User: The target is a bacterial UPF0033 domain-containing protein: MESLKSDLVLDCKGVLCPMPVIRISQAIKTIGVGQILEMQTTDPGSRPDMEAWTKQTGHELLASREASGVYTFYVRRTK

The starting nanobody is: QLQLVESGGGLVQAGGSLRLSCTASGSVVLMGWFRQGPGKEREFVAVIYVNSGGTYYVDSVKGRFTISRDNAKNTLYLQMNSLKSEDTAVYYCAADAAYRRRLRMYWGKGTRVTVSS

This is the structural model for those sequences.
């Protein structure tokens, strides 16, 4: 079983719309295809936004977690 | 820790122009401008991707504002033309900087722009 290890952490805690989407769109290009980006947010709207963004872009949402008001998304770059 | 220092704010007549500057103390991968008008939430204005030079603007400033960067001076600019009263705000510089495989967003203290009629 593969453990989720991120190759880059994108810290979006306390960051306002539209910056999380703008930032992940740049950050995902800085890792290789098949590598994993971990995005951290505090806005509850980030869950549906990330579901939509990964569906729209084709990148793979591997996991979505929530603890203590922090949302964590693991995204594999697919292309 | 990255520091961002804005300058260039002031009082300007509607229809006029102003140029904001922001100098970063270290390496950045993304820089941008936000603003907060009286009684409003902070809103996105413009961003530039340091590596590619690509830019993105909120619709309300397209064609009037130009974001640019001097890589040698590590300085971000916002050229604001055809200013309107609704552009009155505190303008904040923001940047993404990496440390040990983590990207964080850093903020300046802001510079005030007042557009008078």
């Amino acid at each position: 079983m593969e453990s989720l290890k991120s190759d880059l952490v994108l810290d979006c805690k306390g960051v306002l719309c539209p910056m999380p989407v703008i930032r992940i769109s740049q950050a995902i290009k800085t890792i290789g295809v098949g590598q994993i980006l971990e995005m951290q947010t505090t806005d509850p709207g980030s869950r549906p936004d990330m579901e939509a963004w990964t569906k729209q872009t084709g990148h793979e949402l591997l996991a979505s977690r929530e603890a203590s008001g922090v949302y964590t998304f693991y995204v594999r770059r697919t292309k | 820790q990255l520091q961002l220092v804005e300058s260039g704010g002031g009082l300007v007549q509607a229809g006029g122009s102003l140029r904001l500057s922001c100098t970063a103390s270290g390496s950045v991968v993304l820089m941008g401008w936000f603003r907060q008008g009286p009684g409003k939430e902070r809103e996105f204005v413009a961003v530039i991707y340091v590596n590619s030079g690509g830019t993105y603007y909120v619709d309300s400033v397209k064609g009037r504002f130009t974001i640019s960067r001097d890589n040698a001076k590590n300085t971000l600019y916002l050229q604001m033309n055809s200013l309107k009263s609704e552009d009155t705000a505190v303008y904040y510089c923001a940047a993404d900087a990496a440390y040990r495989r983590r990207l964080r967003m850093y903020w300046g203290k802001g510079t005030r722009v007042t557009v008078s009629s």

How does it sit?

Expert: Numbering each chain sequentially, binder residues 101 to 103 run alongside the target's strand from Leu8 to Asp11. Binder Leu30, Phe44, Val47, Tyr49 and Tyr56 surround Ile22 on a target helix, while binder Asp96 forms a salt bridge with target Arg23. All structures and binding outcomes here are computed, not measured.

User: How's binding affected by p.Leu103Val?

Expert: Positively, the prediction says, so this becomes the working design. Valine keeps leucine's packing on target Leu8 and Leu10 and its backbone pairing, but gives up target Ala27 and Arg23. These contacts don't explain the gain.

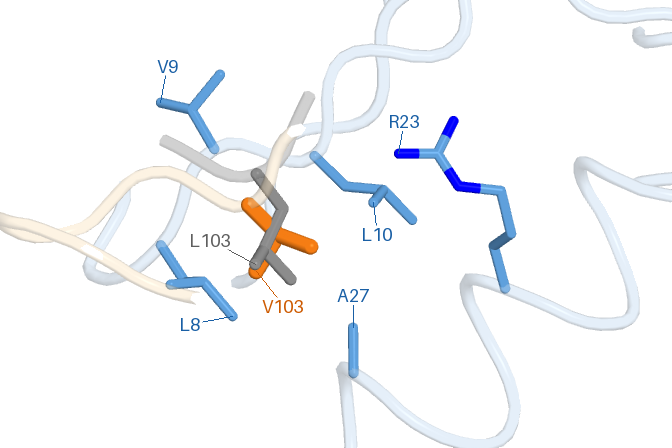
Binder p.Leu103Val is shown with the old side chain gray, the new orange, and target residues including Leu8 and Leu10 blue. These views use one predicted model apiece and draw its polar contacts as dashes; only those that persist from model to model count as bonds in the text.

User: Is binding lost with p.Arg102Thr?

Expert: No, it's predicted to be preserved, and the working design stays. Threonine still touches target Val9. Losing the salt bridge to target Asp11 may be offset by removing a positive charge near target Lys13.

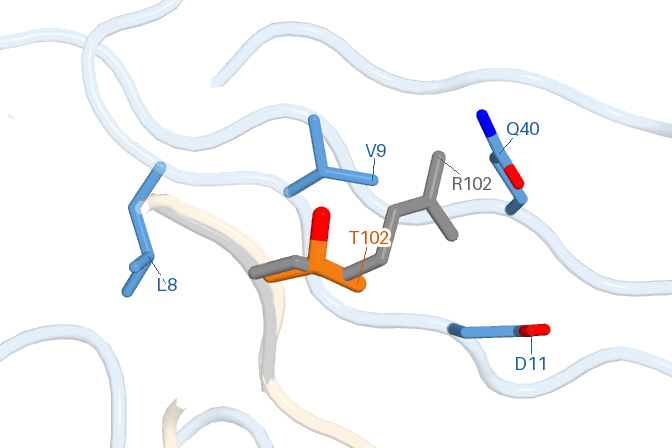
Binder p.Arg102Thr appears with target Val9, Asp11 and Gln40.

User: Gain, loss or no change from p.Tyr49Leu, p.Arg101Pro and p.Arg104Leu?

Expert: A predicted loss. Binder Leu104 meets target Asp11, but positions 49 and 30 release target Ile22, and Pro101 lacks arginine's hydrogen bond to target Ser6. No single edit can be blamed.

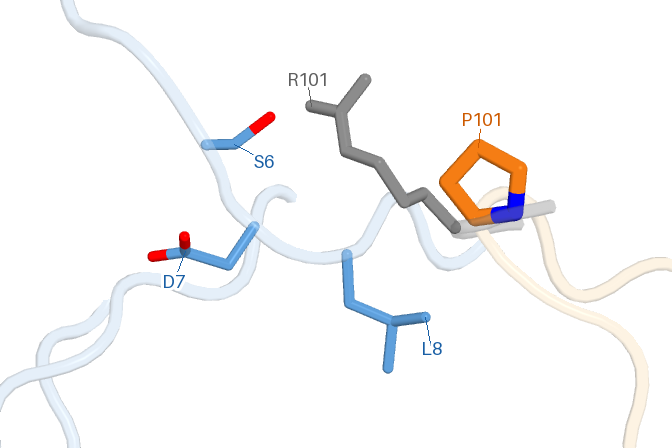
Binder p.Arg101Pro appears with target Ser6, Asp7 and Leu8.

User: Would the p.Met105Glu variant outcompete the working design?

Expert: No, it's expected to lose. Methionine rests against target Arg23, which glutamate only grazes despite its opposite charge. Nonpolar packing seems more useful here.

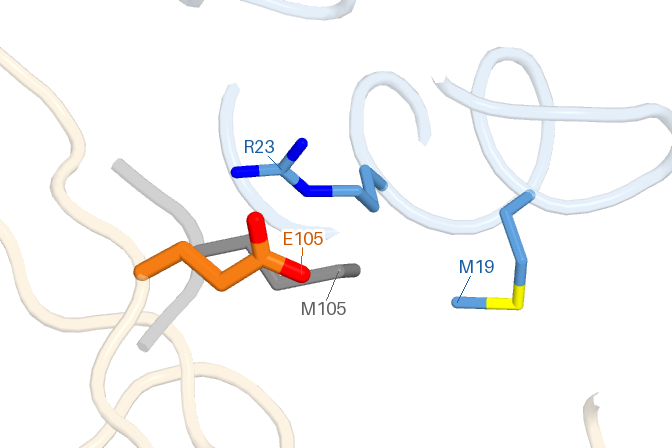
Binder p.Met105Glu appears with target Met19 and Arg23.

User: How's binding affected by p.Val103Glu?

Expert: Negatively, as modelled. Backbone pairing survives, but packing against target Leu8 and Leu10 disappears. That greasy patch probably suits a charged side chain poorly.

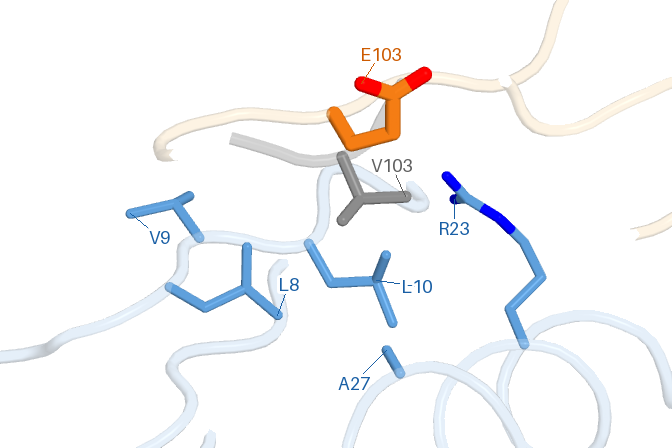
Binder p.Val103Glu appears with target Leu8, Leu10 and Arg23.

User: Is binding lost with p.Tyr49Arg, p.Val103Glu and p.Arg104Gly?

Expert: Yes, predicted binding declines sharply, with no reliable pose to interpret. The edits replace side chains that cover target Ile22, Gln26, Leu8 and Leu10, plausibly weakening both the helix and strand contacts.

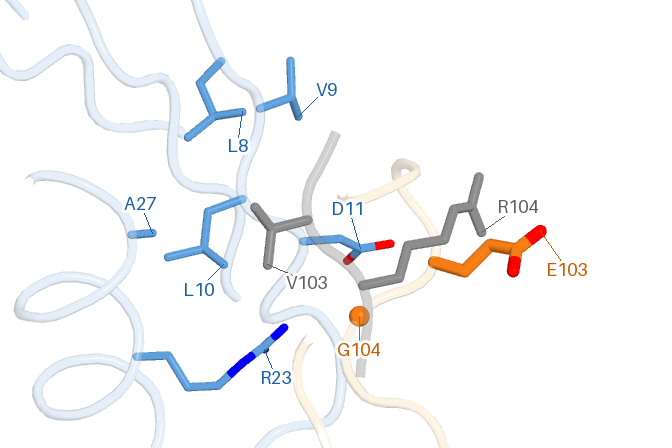
Binder p.Val103Glu and p.Arg104Gly are overlaid on the earlier pose with target Leu8, Leu10 and Asp11.

User: Gain, loss or no change from p.Arg101Gln?

Expert: A computed loss. Glutamine keeps the backbone pairing with target Val9 but drops the hydrogen bond to target Ser6's backbone, perhaps because it is shorter.

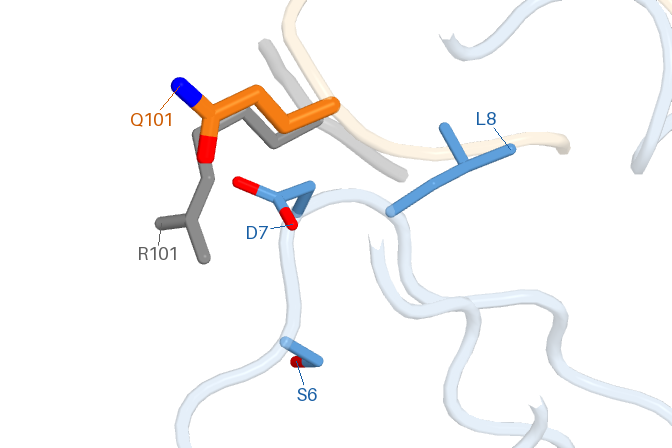
Binder p.Arg101Gln appears with target Ser6, Asp7 and Leu8.

User: Would the p.Leu30Trp variant outcompete the working design?

Expert: No, it's predicted to lose badly. Leucine nestles against target Ile22 and Arg23, whereas tryptophan meets target Pro18 in a different binding pose. Its rings are probably too bulky for the original site.

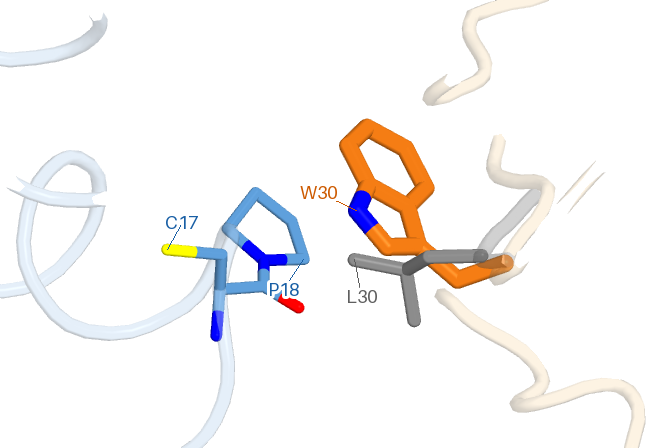
Binder p.Leu30Trp appears with target Cys17 and Pro18, the old binder overlaid on the new pose.

User: How's binding affected by p.Asp96Glu?

Expert: Very negatively, by prediction. Aspartate forms the salt bridge to target Arg23, while glutamate yields no dependable pose. The charge is unchanged, so side-chain length apparently matters.

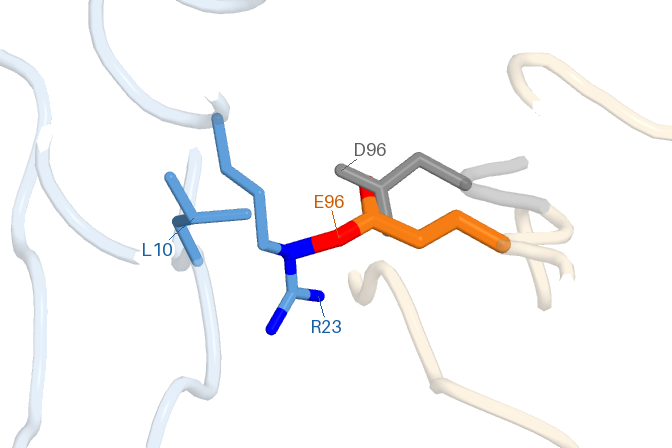
Binder p.Asp96Glu appears with target Leu10 and Arg23.

User: Is binding lost with p.Asp96Met?

Expert: Yes, modelled binding falls steeply, again without a trustworthy pose. Methionine is longer than aspartate and uncharged, so it presumably cannot substitute as target Arg23's partner.

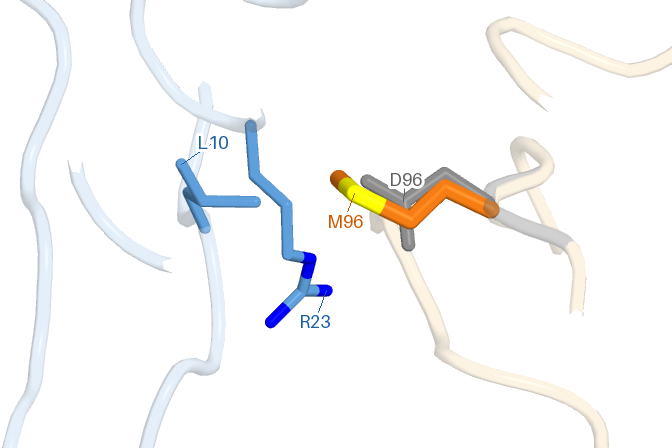
Binder p.Asp96Met is overlaid on the earlier pose with target Leu10 and Arg23.

User: Gain, loss or no change from p.Tyr49Arg, p.Arg102Tyr and p.Val103Glu?

Expert: A large predicted loss, with the placement too uncertain to read contacts. Binder Glu103 alone already forfeits packing on target Leu8 and Leu10, and the other edits may add to that cost.

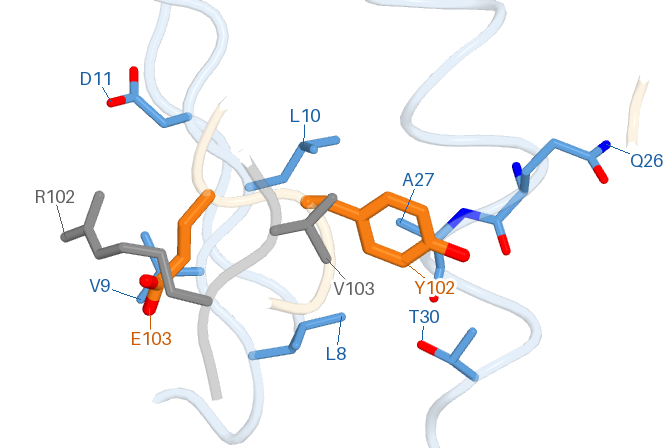
Binder p.Arg102Tyr and p.Val103Glu are overlaid on the earlier pose with target Leu8, Val9, Leu10 and Asp11.

User: Would the p.Val29Thr variant outcompete the working design?

Expert: Yes, it's predicted to, and the edit is carried forward. Threonine keeps valine's contact with target Gln26 but leaves target Thr30. Binder Tyr49 gains a hydrogen bond to target Ile22's backbone, and binder Met105 regains target Met19, suggesting better seating on the helix.

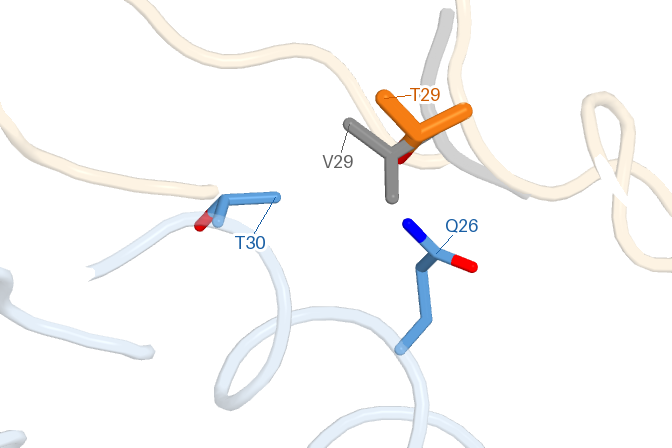
Binder p.Val29Thr appears with target Gln26 and Thr30.

User: How's binding affected by p.Ala98Ile, p.Arg102Tyr and p.Arg104Pro?

Expert: Negatively, as computed. Binder Ile98 reaches target Thr30, Tyr102 trades the salt bridge with target Asp11 for packing and a hydrogen bond, and Pro104 only brushes the target. The contacts single out no cause.

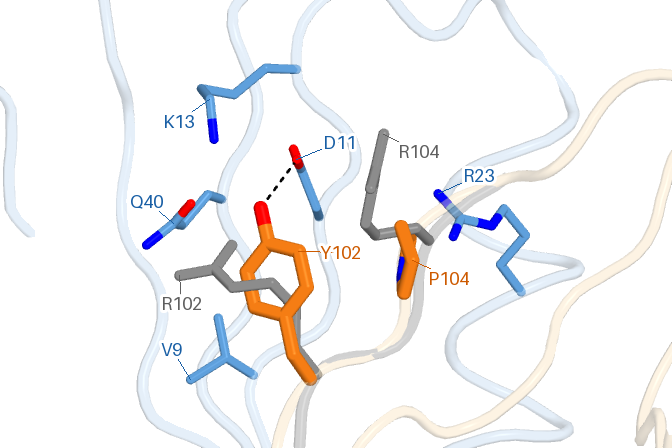
Binder p.Arg102Tyr and p.Arg104Pro appear with target Val9, Asp11 and Arg23.

User: Is binding lost with p.Leu30Gln?

Expert: Yes, predicted binding drops greatly. Leucine's packing on target Ile22 and Arg23 fades to glancing contact, and binder Thr29 leaves target Gln26. A new salt bridge from binder Arg104 to target Asp11 apparently cannot replace that nonpolar fit.

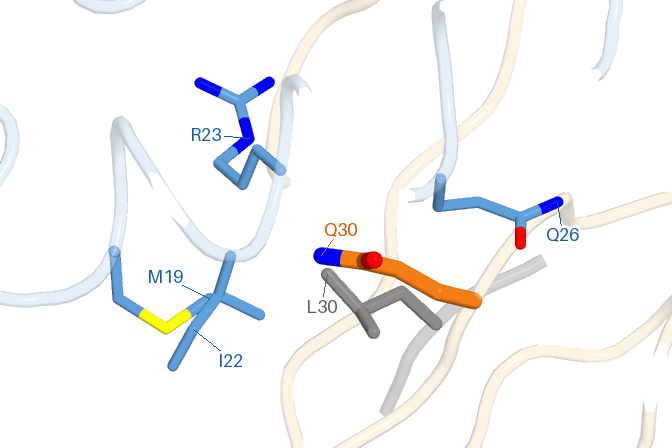
Binder p.Leu30Gln appears with target Met19, Ile22, Arg23 and Gln26.

User: Gain, loss or no change from p.Thr29Tyr, p.Arg101Tyr and p.Met105Leu?

Expert: A heavy modelled loss. The replaced side chains engage target Gln26, Ser6, Val15, Met19 and Arg23, but without a credible new pose the cause stays unclear.

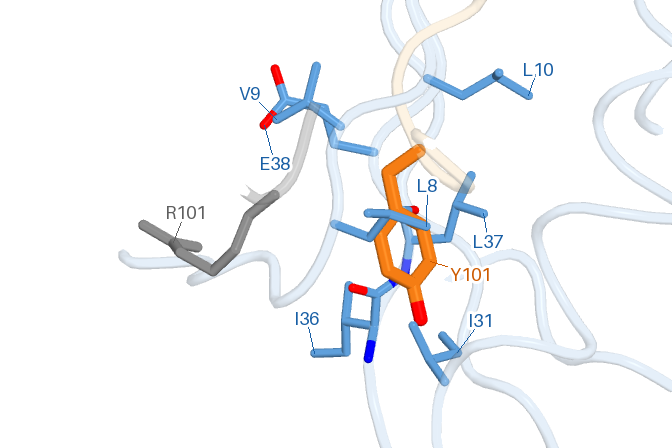
Binder p.Arg101Tyr is overlaid on the earlier pose with target Leu8, Val9 and Leu10.

User: Would a variant with p.Tyr56Ile, p.Ala98Ile and p.Arg102Thr outcompete the working design?

Expert: Yes, it's expected to, and all three are kept. Binder Ile56 still holds target Ile22, and Ile98 adds contact with target Thr30. Binder Thr102 retains target Val9 while shedding arginine's charge interactions. That edit was neutral alone earlier, and none can take individual credit here.

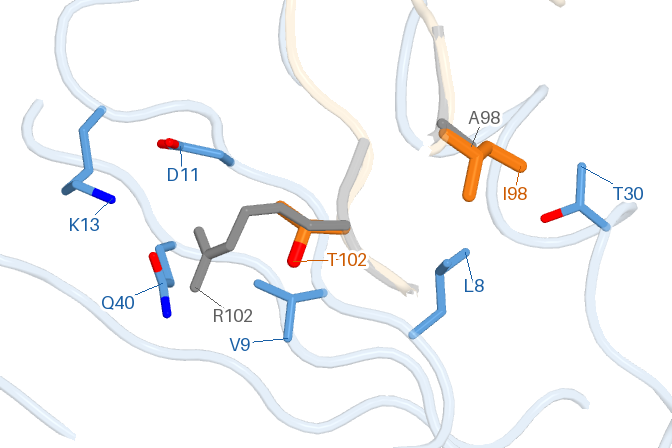
Binder p.Arg102Thr and p.Ala98Ile appear with target Val9, Asp11 and Thr30.

User: How's binding affected by p.Arg104Pro?

Expert: Very negatively, in the prediction. Neither side chain makes much contact, but the neighbours suffer: binder Val103 loses its backbone bond to target Asp11, Thr102 leaves target Val9, and Met105 leaves target Met19. Proline's rigid backbone probably distorts this stretch.

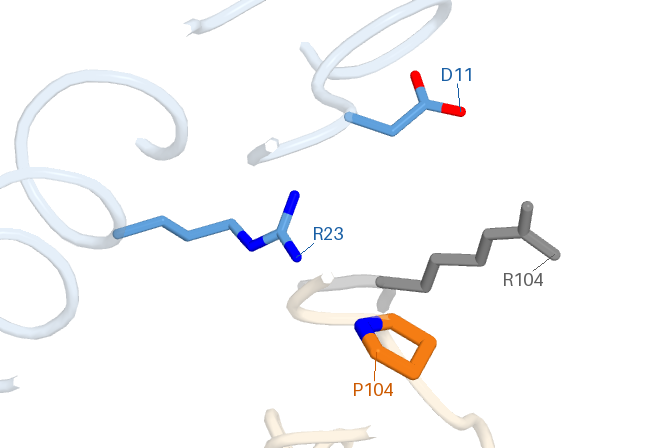
Binder p.Arg104Pro appears with target Asp11 and Arg23.

User: Is binding lost with p.Thr29Asn, p.Leu30Ile and p.Ile56Tyr?

Expert: Yes, computed binding declines steeply. Binder Tyr56 touches target Ile22, but positions 30 and 44 lose it, and Tyr49's hydrogen bond goes. Binder Asn29 and Ile98 disengage too, suggesting the edits together loosen the hold on the helix.

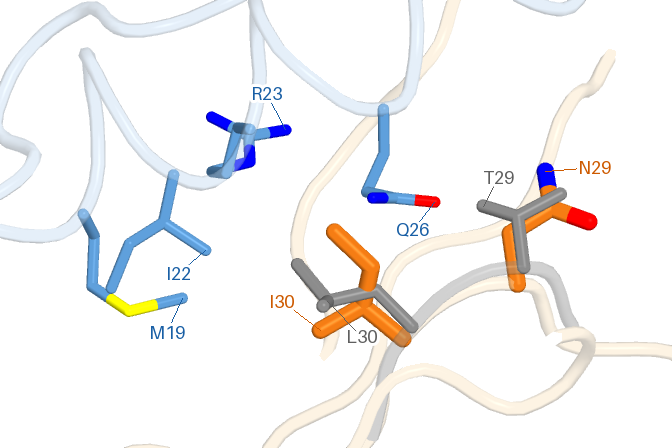
Binder p.Leu30Ile and p.Thr29Asn appear with target Ile22, Arg23 and Gln26.

User: Which design ranks best overall?

Expert: The one carrying p.Val29Thr, p.Tyr56Ile, p.Ala98Ile, p.Arg102Thr and p.Leu103Val. It is predicted to bind far better than the start, with a confidently modelled interface.

Its sequence is: QLQLVESGGGLVQAGGSLRLSCTASGSVTLMGWFRQGPGKEREFVAVIYVNSGGTIYVDSVKGRFTISRDNAKNTLYLQMNSLKSEDTAVYYCAADAIYRRTVRMYWGKGTRVTVSS

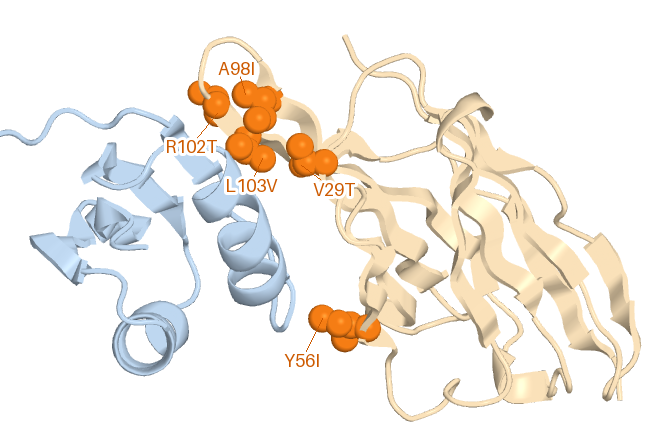
The final complex shows the target pale blue, the binder pale orange, and side chains that differ from the start as orange spheres.

User: What does this target want from a binder?

Expert: Along the target strand, the predictions favor backbone pairing through binder positions 101 and 103, with arginine at 101 and a compact, nonpolar valine at 103. Position 102 can do without its charge.

On the helix, they favor binder Leu30 among nonpolar and aromatic side chains at 44, 47, 49 and 56, enclosing target Ile22. Target Arg23 is best matched by the binder's short, acidic Asp96, with Met105 packed alongside. Binder Thr29 suits target Gln26, and Ile98 reaches target Thr30 in the best combination.

They disfavor tryptophan or glutamine at binder position 30, longer side chains at 96, glutamate at 103 or 105, and proline at 104, where backbone shape seems to matter despite little direct contact.